Biochemist: How does a small helical protein grip a surface crowded with carboxylates, which water already solvates well, and dotted with tryptophans and arginines? That is the problem at this site on a NUDIX domain-containing protein from an Actinomycetota bacterium.

The target sequence is: MEAGYEFQRREGAPEAGPGSGDGWVRTTDGRSYWGLFGAAGMLLRHVDETGVARYLLAQRSTRVHRGHGEWAVPGGAIDSHETPVEAALREFDEEMGPIPTGWTVRGIHKVDPLPGVWSYYTCCADVSERLDYDDTLSWESDAARWFTESELSEVELFAPFANVFPTLRAIFEN

The starting binder, a 64-residue minibinder, is: GTYTINMTMPKTPQEALVKIRELRGLHVASRKVPDPEERARRRKVINGAIEELWEEYARLEAAQ

Co-folded model of the target and the binder:
């Protein structure tokens, strides 16, 4: 299931507790990471009949930050009972809309800026179709778009995503 | 028709986050509204409420 890594649930995941991972993990040196149990996102890829790959990203709402919105993988905080894939699917459904048909996880990428404390998981999945999410976006996103790799260089990407994209692309190729 | 969301303003950042999560669920549920115009109208109201709660969350956090 989680190819290439071992997911370890946080100790004592509540059986019936509040469950929500919404909240900040903050360090004494001023860093902040959203998600009490880490965070996960869903990077969808569709390869068309001509072999052209496209990746779905969402544009962060500019209403909150007062700047142009960066394009990022849709995702959010992992709830205490969830695996990263479960969280990525739930966040995708809530932020974007129904996941396209034929989705298949190709692999999961993990970064650990705070080892043992906070991790971010990118779930890389292929889909059989590209859906238009304009009608179903939650407030958190201004737009959603399917990008070819060359088109990714034409927009403002969230830097942590941009930094790992070559690794994420390689996950789809295995 | 009229579609409104009645909510008590949160008093803590955590209360705001709980209400936002509830509204995200309502936004998902609105997909089942069959009439596209009514669906869009409800989604606009729900997204407006979520935006207000995120603004209030920020104010409440800054006050801590």
């Amino acid at each position: 299931m989680e190819a290439g890594y071992e997911f370890q649930r946080r100790e004592g995941a509540p059986e019936a507790g509040p469950g929500s991972g919404d909240g900040w993990v903050r360090t004494t040196d001023g860093r902040s990471y959203w998600g009490l149990f880490g965070a996960a996102g869903m990077l969808l890829r569709h390869v068309d009949e001509t072999g052209v790959a496209r990746y779905l990203l969402a544009q962060r709402s500019t209403r909150v930050h007062r700047g142009h919105g960066e394009w990022a993988v849709p995702g959010g905080a992992i709830d205490s009972h969830e695996t990263p894939v479960e969280a990525a699917l739930r966040e995708f459904d809530e932020e974007m809309g129904p996941i396209p048909t034929g989705w298949t996880v190709r692999g999961i990428h993990k970064v650990d800026p705070l080892p043992g404390v906070w991790s971010y998981y990118t779930c890389c999945a292929d889909v059989s179709e590209r859906l238009d999410y304009d009608d179903t976006l939650s407030w958190e996103s201004d737009a959603a778009r399917w990008f070819t790799e060359s088109e990714l260089s034409e927009v403002e990407l969230f830097a942590p995503f941009a930094n790992v994209f070559p690794t994420l692309r390689a996950i789809f190729e295995n | 028709g009229t579609y409104t969301i009645n909510m008590t303003m949160p008093k803590t950042p955590q209360e705001a986050l709980v209400k936002i999560r509830e509204l995200r669920g309502l936004h998902v549920a609105s997909r089942k509204v069959p009439d596209p115009e009514e669906r869009a109208r409800r989604r606009k109201v729900i997204n407006g409420a979520i935006e207000e709660l995120w603004e209030e969350y920020a104010r409440l956090e800054a006050a801590q």

Structural biologist: The binder meets the site with two helices. All the structures and effects on binding here come from computer prediction, with no laboratory measurement behind them. Each step changes the template, meaning the best binder so far, and is judged against it.

Biochemist: The first step combines R24Y and R31W in helix 1. What do those arginines touch?

Structural biologist: Arg24 forms salt bridges with the target's Glu91, Glu94, Glu95 and Glu140, while Arg31 pairs with its Asp93. The variant is predicted to bind far worse, and has no reliable placement on the target. Trading cations for bulky rings probably suits this acidic patch poorly, though either change could be responsible.

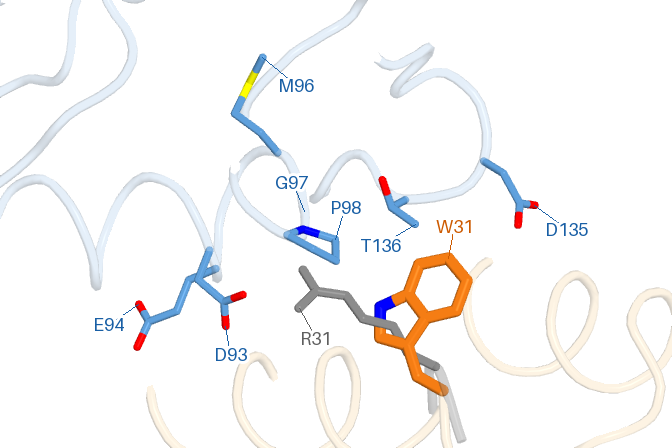
R31W overlaid on the template's pose near target Asp93, Glu94 and Thr136, with the old side chain gray, the new one orange and target residues blue. Dashes in these pictures mark polar contacts in a single prediction; the description keeps to bonds found in a majority of the models.

Biochemist: What about R24K alone, facing those same glutamates?

Structural biologist: Predicted binding is about the same, so the template stays. Lys24 keeps only the salt bridge to target Glu140, which suggests that arginine's wider network is dispensable.

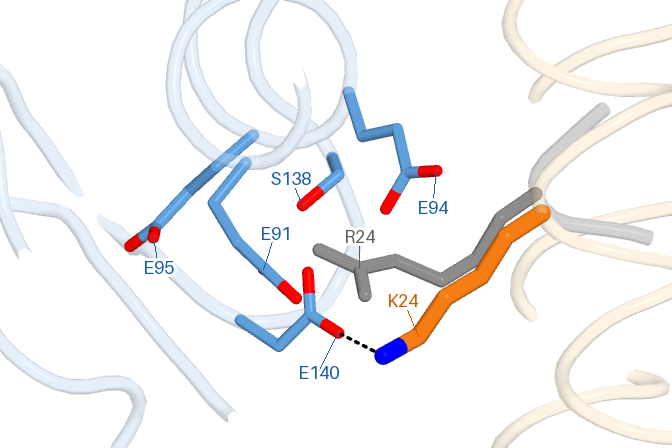
R24K among target Glu91, Glu94, Glu95 and Glu140.

Biochemist: Next is Y57L in helix 2, where the tyrosine hydrogen-bonds to target Trp24.

Structural biologist: That is predicted to bind worse. Leu57 finds no lasting partner, and binder Arg43 loses its hydrogen bond to the backbone of target Asp135. Leucine probably lacks the reach and the hydroxyl that serve tyrosine here.

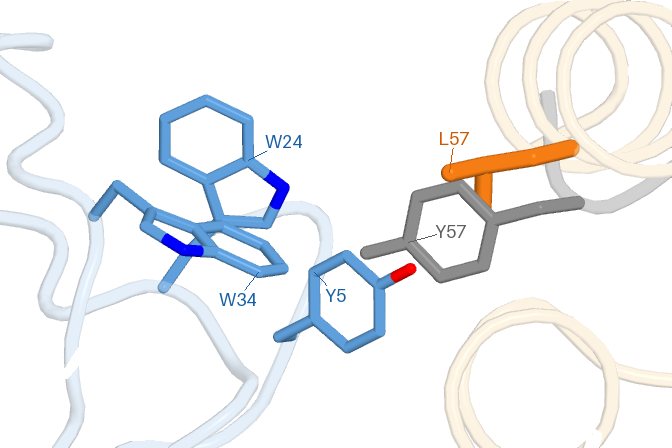
Y57L beside target Trp24 and Trp34.

Biochemist: And R21P with N47D?

Structural biologist: Arg21 hydrogen-bonds to target Ser20 and pairs with its Asp22 and Asp79; Asn47 rests on target Trp139 and bonds to its backbone. The pair is predicted to bind far worse, with no trustworthy pose. Proline may disrupt helix 1 while removing salt bridges, and aspartate brings negative charge toward an acidic surface. Their effects cannot be separated.

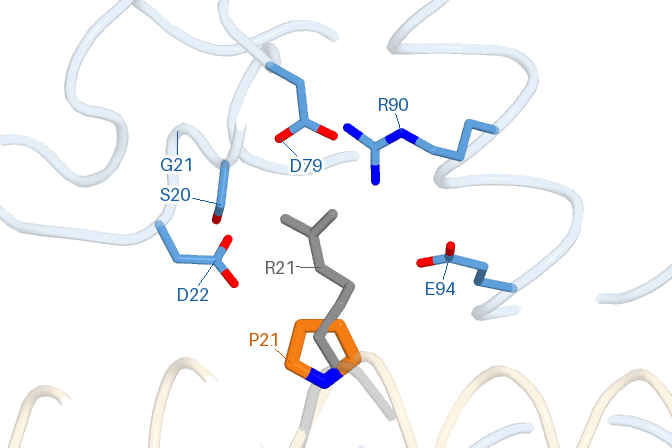
R21P overlaid on the template's pose near target Ser20, Asp22 and Asp79.

Biochemist: In helix 2, Ile50 lies against target Trp139. What does I50F do?

Structural biologist: It is predicted to bind better and becomes the template. Phe50 contacts both Trp139 and Glu140 of the target, and the binder shifts. Its His27 and Arg31 gain hydrogen bonds to the backbone of target Thr136, while its Arg24 exchanges target Glu91, Glu94 and Glu95 for Asp22. A broad aromatic face plausibly fits the indole better than a branched chain does.

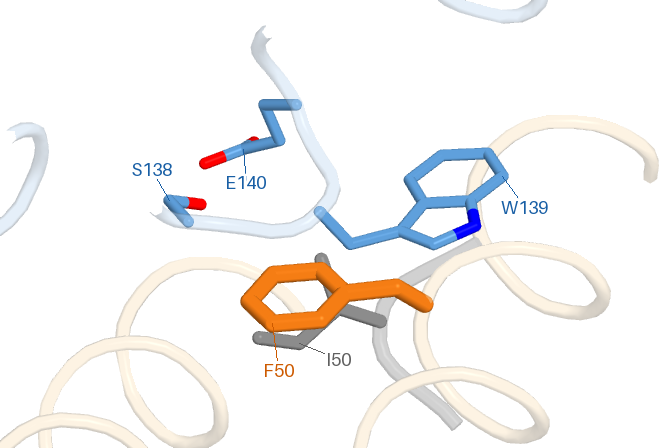
I50F beside target Ser138, Trp139 and Glu140.

Biochemist: Then come E22Q and E51D.

Structural biologist: Binder Glu22 has no consistent partner, while Glu51 now leans on target Arg63 and Trp139 and forms a salt bridge with the arginine. Predicted binding is better again, and both changes carry forward. Asp51 keeps that bridge and hydrogen-bonds to Trp139. The pose moves, returning binder Arg24 to target Glu91 and Glu94. Gln22 remains unengaged, but removing a negative charge could help near an acidic target, so neither change gets sole credit.

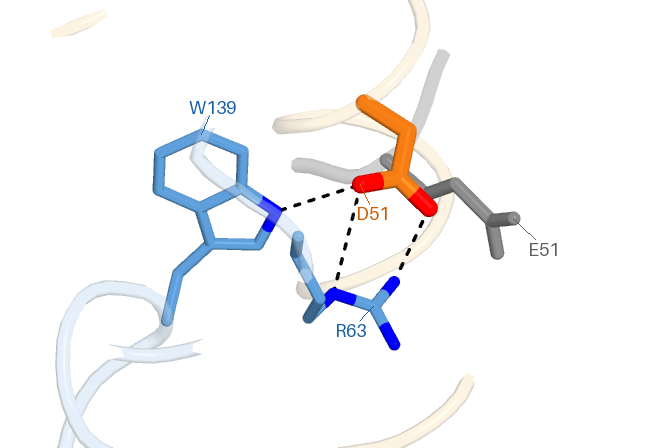
E51D with target Arg63 and Trp139.

Biochemist: How about R24K, R43K and W54Q together?

Structural biologist: Arg24 sits among the target's glutamates, but also near its like-charged Arg90. Arg43 bonds to the backbone of target Asp134 and Leu137, and Trp54 lies against target Trp34 and Trp139. The combination is predicted to bind better, making it the new template.

Lys24 pairs with target Glu140 and lies along Glu94, Ser138 and Trp139. Lys43 keeps the Leu137 bond, and Gln54 makes no persistent contact. Binder Leu23 and Ile46 now reach Trp139, although Asp51 loses its hydrogen bond there. Closer packing around that indole may explain the gain, but no single change is isolated.

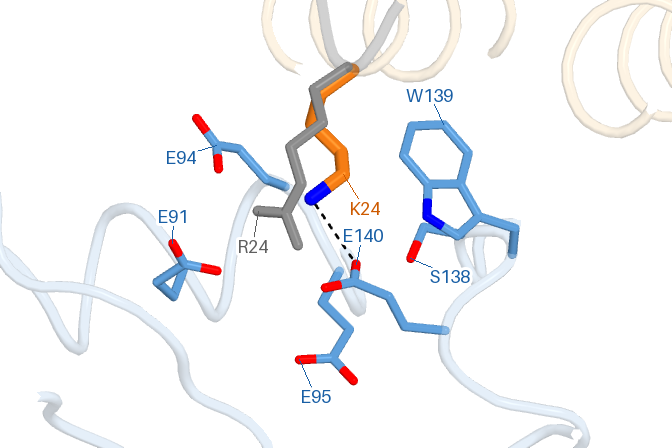
R24K near target Glu94, Ser138, Trp139 and Glu140.

Biochemist: Suppose K24R is paired with F50L. Both current residues touch target Trp139, and Phe50 also touches target Arg63.

Structural biologist: The prediction is for worse binding. Arg24 bridges to target Glu91, Glu94 and Glu140, but Leu50 touches only Trp139, and binder Leu23 and Ile46 lose that ring. The added salt bridges apparently fail to make up for looser packing.

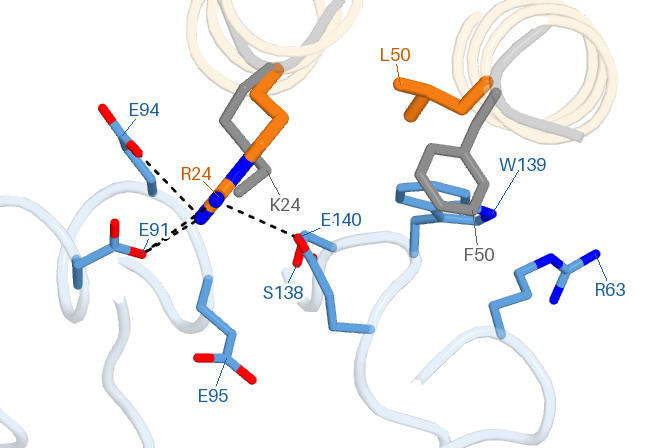
K24R and F50L with target Arg63, Glu91, Glu94, Trp139 and Glu140.

Biochemist: What about L17E with F50A?

Structural biologist: Leu17, in helix 1, rests on target Asp22 and Trp34, while Phe50 spans Arg63 and Trp139. This variant is predicted to bind worse. Glu17 keeps Trp34 and finds a salt bridge with target Arg10, but Ala50 loses Arg63, and binder Lys24 slips off target Glu94 and Ser138. Losing the phenyl ring is a plausible cause, though the new carboxylate may contribute.

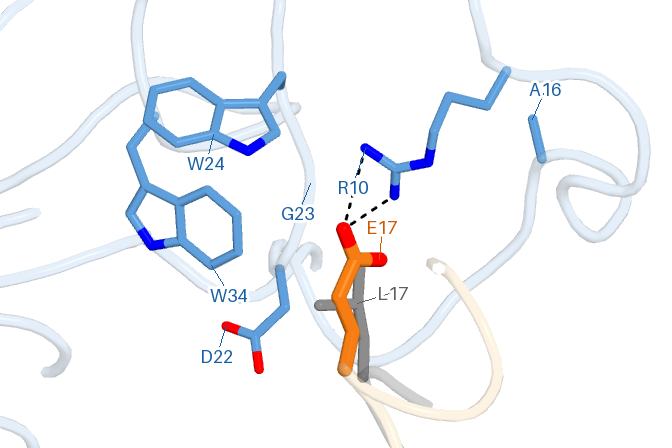
L17E near target Arg10, Asp22 and Trp34.

Biochemist: And F50L by itself, at that same spot on target Arg63 and Trp139?

Structural biologist: It too is predicted to bind worse. Leu50 keeps Trp139 without Arg63, the pose shifts, and binder Leu23 and Lys24 lose packing contacts. With this change isolated, hydrophobicity alone looks insufficient: a flat ring probably suits both the indole and the guanidinium.

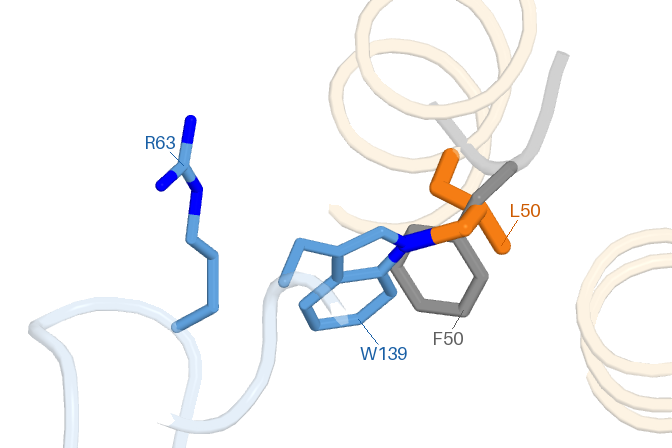
F50L between target Arg63 and Trp139.

Biochemist: Gln14, in helix 1, only grazes target Ala13. What happens with Q14Y?

Structural biologist: Predicted binding is essentially unchanged, and the template stays. Tyr14 settles on nothing, so this position probably lies outside the working interface.

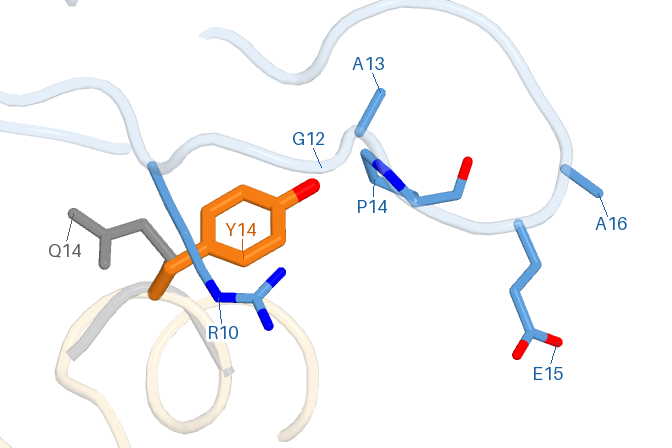
Q14Y near target Ala13, Pro14 and Glu15.

Biochemist: Now take K24R, V28R and D51E.

Structural biologist: Lys24 pairs with target Glu140, Val28 sits against target Glu94, and Asp51 pairs with target Arg63. Together the changes are predicted to bind far worse. Yet Arg24 bridges to several glutamates, Arg28 reaches target Asp93, and Glu51 still holds Arg63. The contacts don't explain so large a loss. Crowded positive charge, with Arg24 near target Arg90, is one possibility.

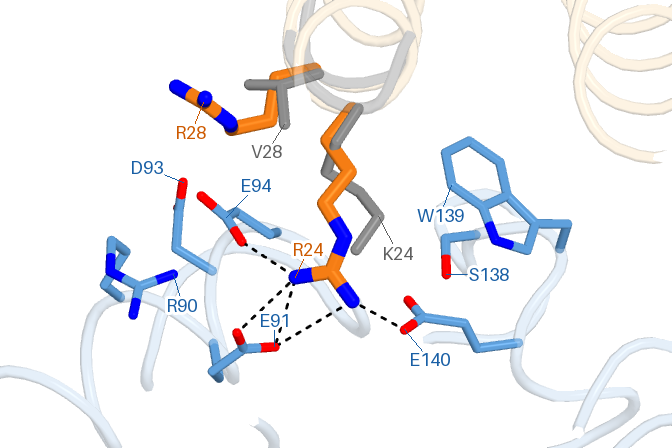
K24R and V28R near target Arg90, Asp93, Glu94 and Glu140.

Biochemist: What of Q14H with E61D?

Structural biologist: Gln14 just brushes target Ala13, and Glu61, in helix 2, forms a salt bridge with target Arg26. The variant is predicted to bind about as well, so neither change is kept. His14 has no stable partner and Asp61 preserves the bridge, suggesting that either acid will serve.

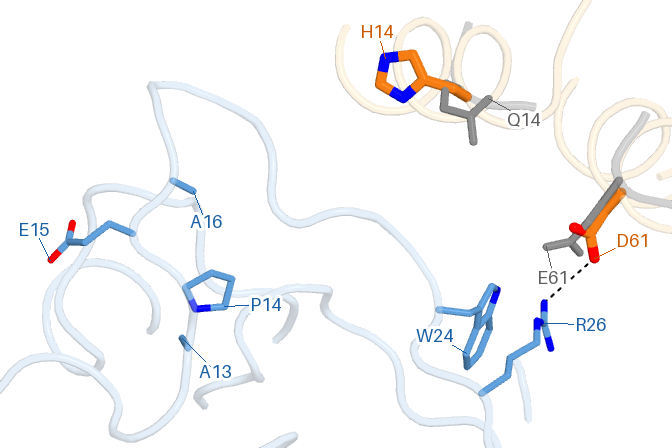
Q14H and E61D with target Ala13, Trp24 and Arg26.

Biochemist: Then V18A with K24R. Val18 has no regular target contact, while Lys24 lies along target Glu94, Ser138 and Trp139 and pairs with Glu140.

Structural biologist: There is no real difference in predicted binding, and the template holds. Ala18 skims target Ala16. Arg24 bridges to target Glu91, Glu94 and Glu140, again near Arg90. Either cation seems acceptable, so K24R alone is unlikely to explain the earlier losses.

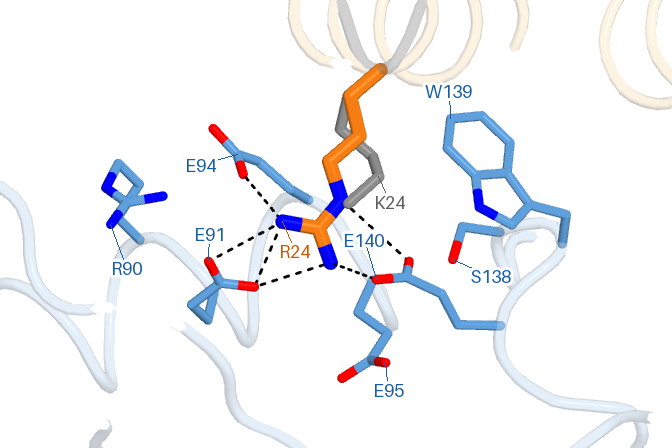
K24R with target Arg90, Glu91, Glu94 and Glu140.

Biochemist: What if N47F and F50I move the phenyl ring one turn along helix 2? Both current residues contact target Arg63 and Trp139.

Structural biologist: That is predicted to bind far worse. Phe47 touches target Ser138 and Trp139, and Ile50 touches Trp139, but neither reaches Arg63. Binder His27 also loses its bond to the backbone of target Thr136. A ring at 47 apparently cannot substitute for one at 50, and may carry its own cost.

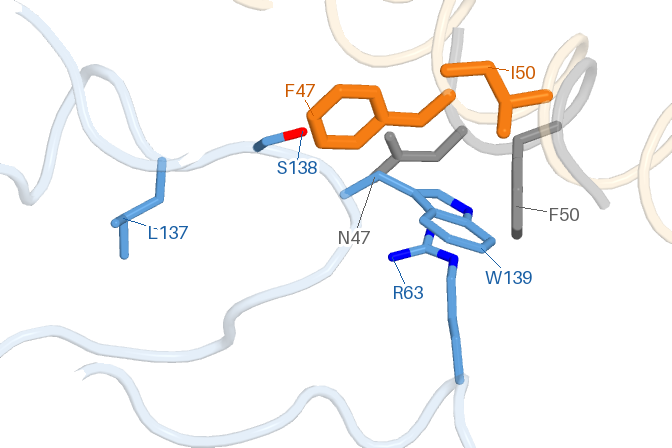
N47F and F50I with target Arg63, Ser138 and Trp139.

Biochemist: And V18I with K24F?

Structural biologist: Val18 is unengaged, whereas Lys24 has its salt bridge to target Glu140. Predicted binding is far worse, with no dependable pose. Putting an uncharged ring among carboxylates is the likelier cause, echoing the variant with R24Y, though neither aromatic change appears alone.

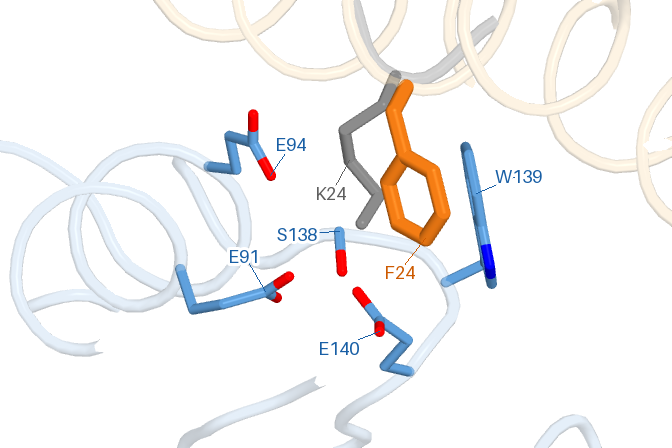
K24F overlaid on the template's pose near target Glu94, Trp139 and Glu140.

Biochemist: What does R31E do?

Structural biologist: Arg31 now hydrogen-bonds to the backbone of target Asp93, Glu94, Met96 and Thr136. The change is predicted to bind far worse, and no convincing complex emerges. Glutamate cannot donate hydrogen bonds to backbone carbonyls, and the nearby acids probably repel it.

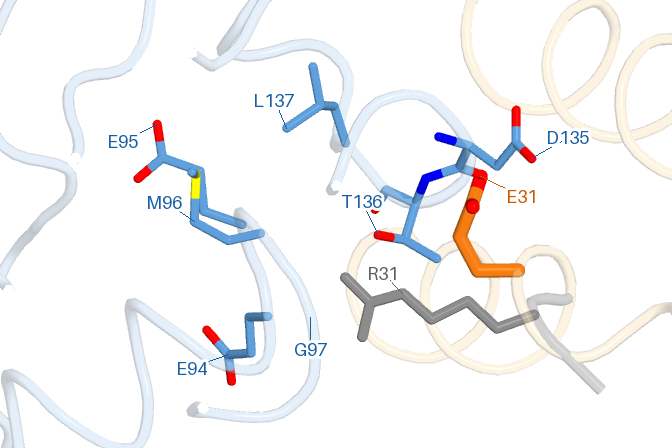
R31E overlaid on the template's pose near target Glu94, Met96 and Thr136.

Biochemist: Which design comes out best overall?

Structural biologist: The template from step seven, carrying E22Q, R24K, R43K, I50F, E51D and W54Q. It is predicted to bind far better than the starting binder, with a confidently modelled interface.

Its sequence is: GTYTINMTMPKTPQEALVKIRQLKGLHVASRKVPDPEERARRKKVINGAFDELQEEYARLEAAQ

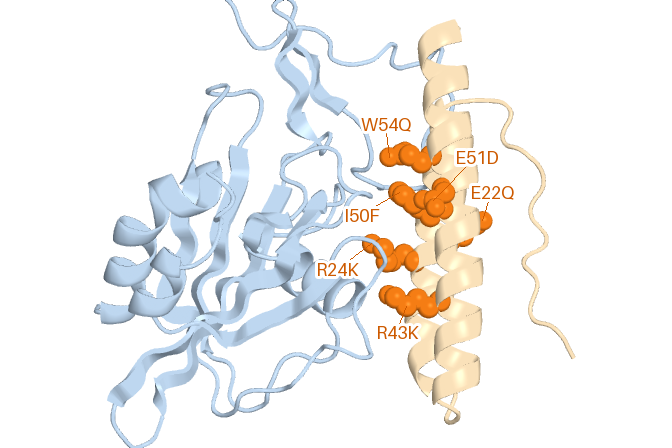
The final complex, with the target pale blue, the binder pale orange and side chains that differ from the start as orange spheres.

Biochemist: So what does this target want from a binder?

Structural biologist: The predictions favor enclosing target Trp139, here with binder Leu23, Lys24, Ile46, Asn47 and Phe50. At 50 they prefer phenylalanine, which also meets target Arg63, over isoleucine or leucine.

On helix 1 they favor arginine at 31 for the target's backbone carbonyls, and lysine or arginine at 24 for its glutamates. Arg21 pairs with target Asp22 and Asp79, His27 bonds to the target's backbone, and Leu17 and Val28 add packing, though none of these is changed alone. On helix 2 they favor tyrosine at 57 against target Trp24, with acids at 51 and 61 facing target Arg63 and Arg26. Binder position 14 looks tolerant.

The predictions argue against an acid at 31 or an aliphatic residue at 50 or 57. Less certainly, since these come in combinations, they disfavor aromatics at 24, 31 or 47, proline at 21, aspartate at 47 and arginine at 28. Even on this acidic surface, extra salt bridges do not by themselves improve predicted binding.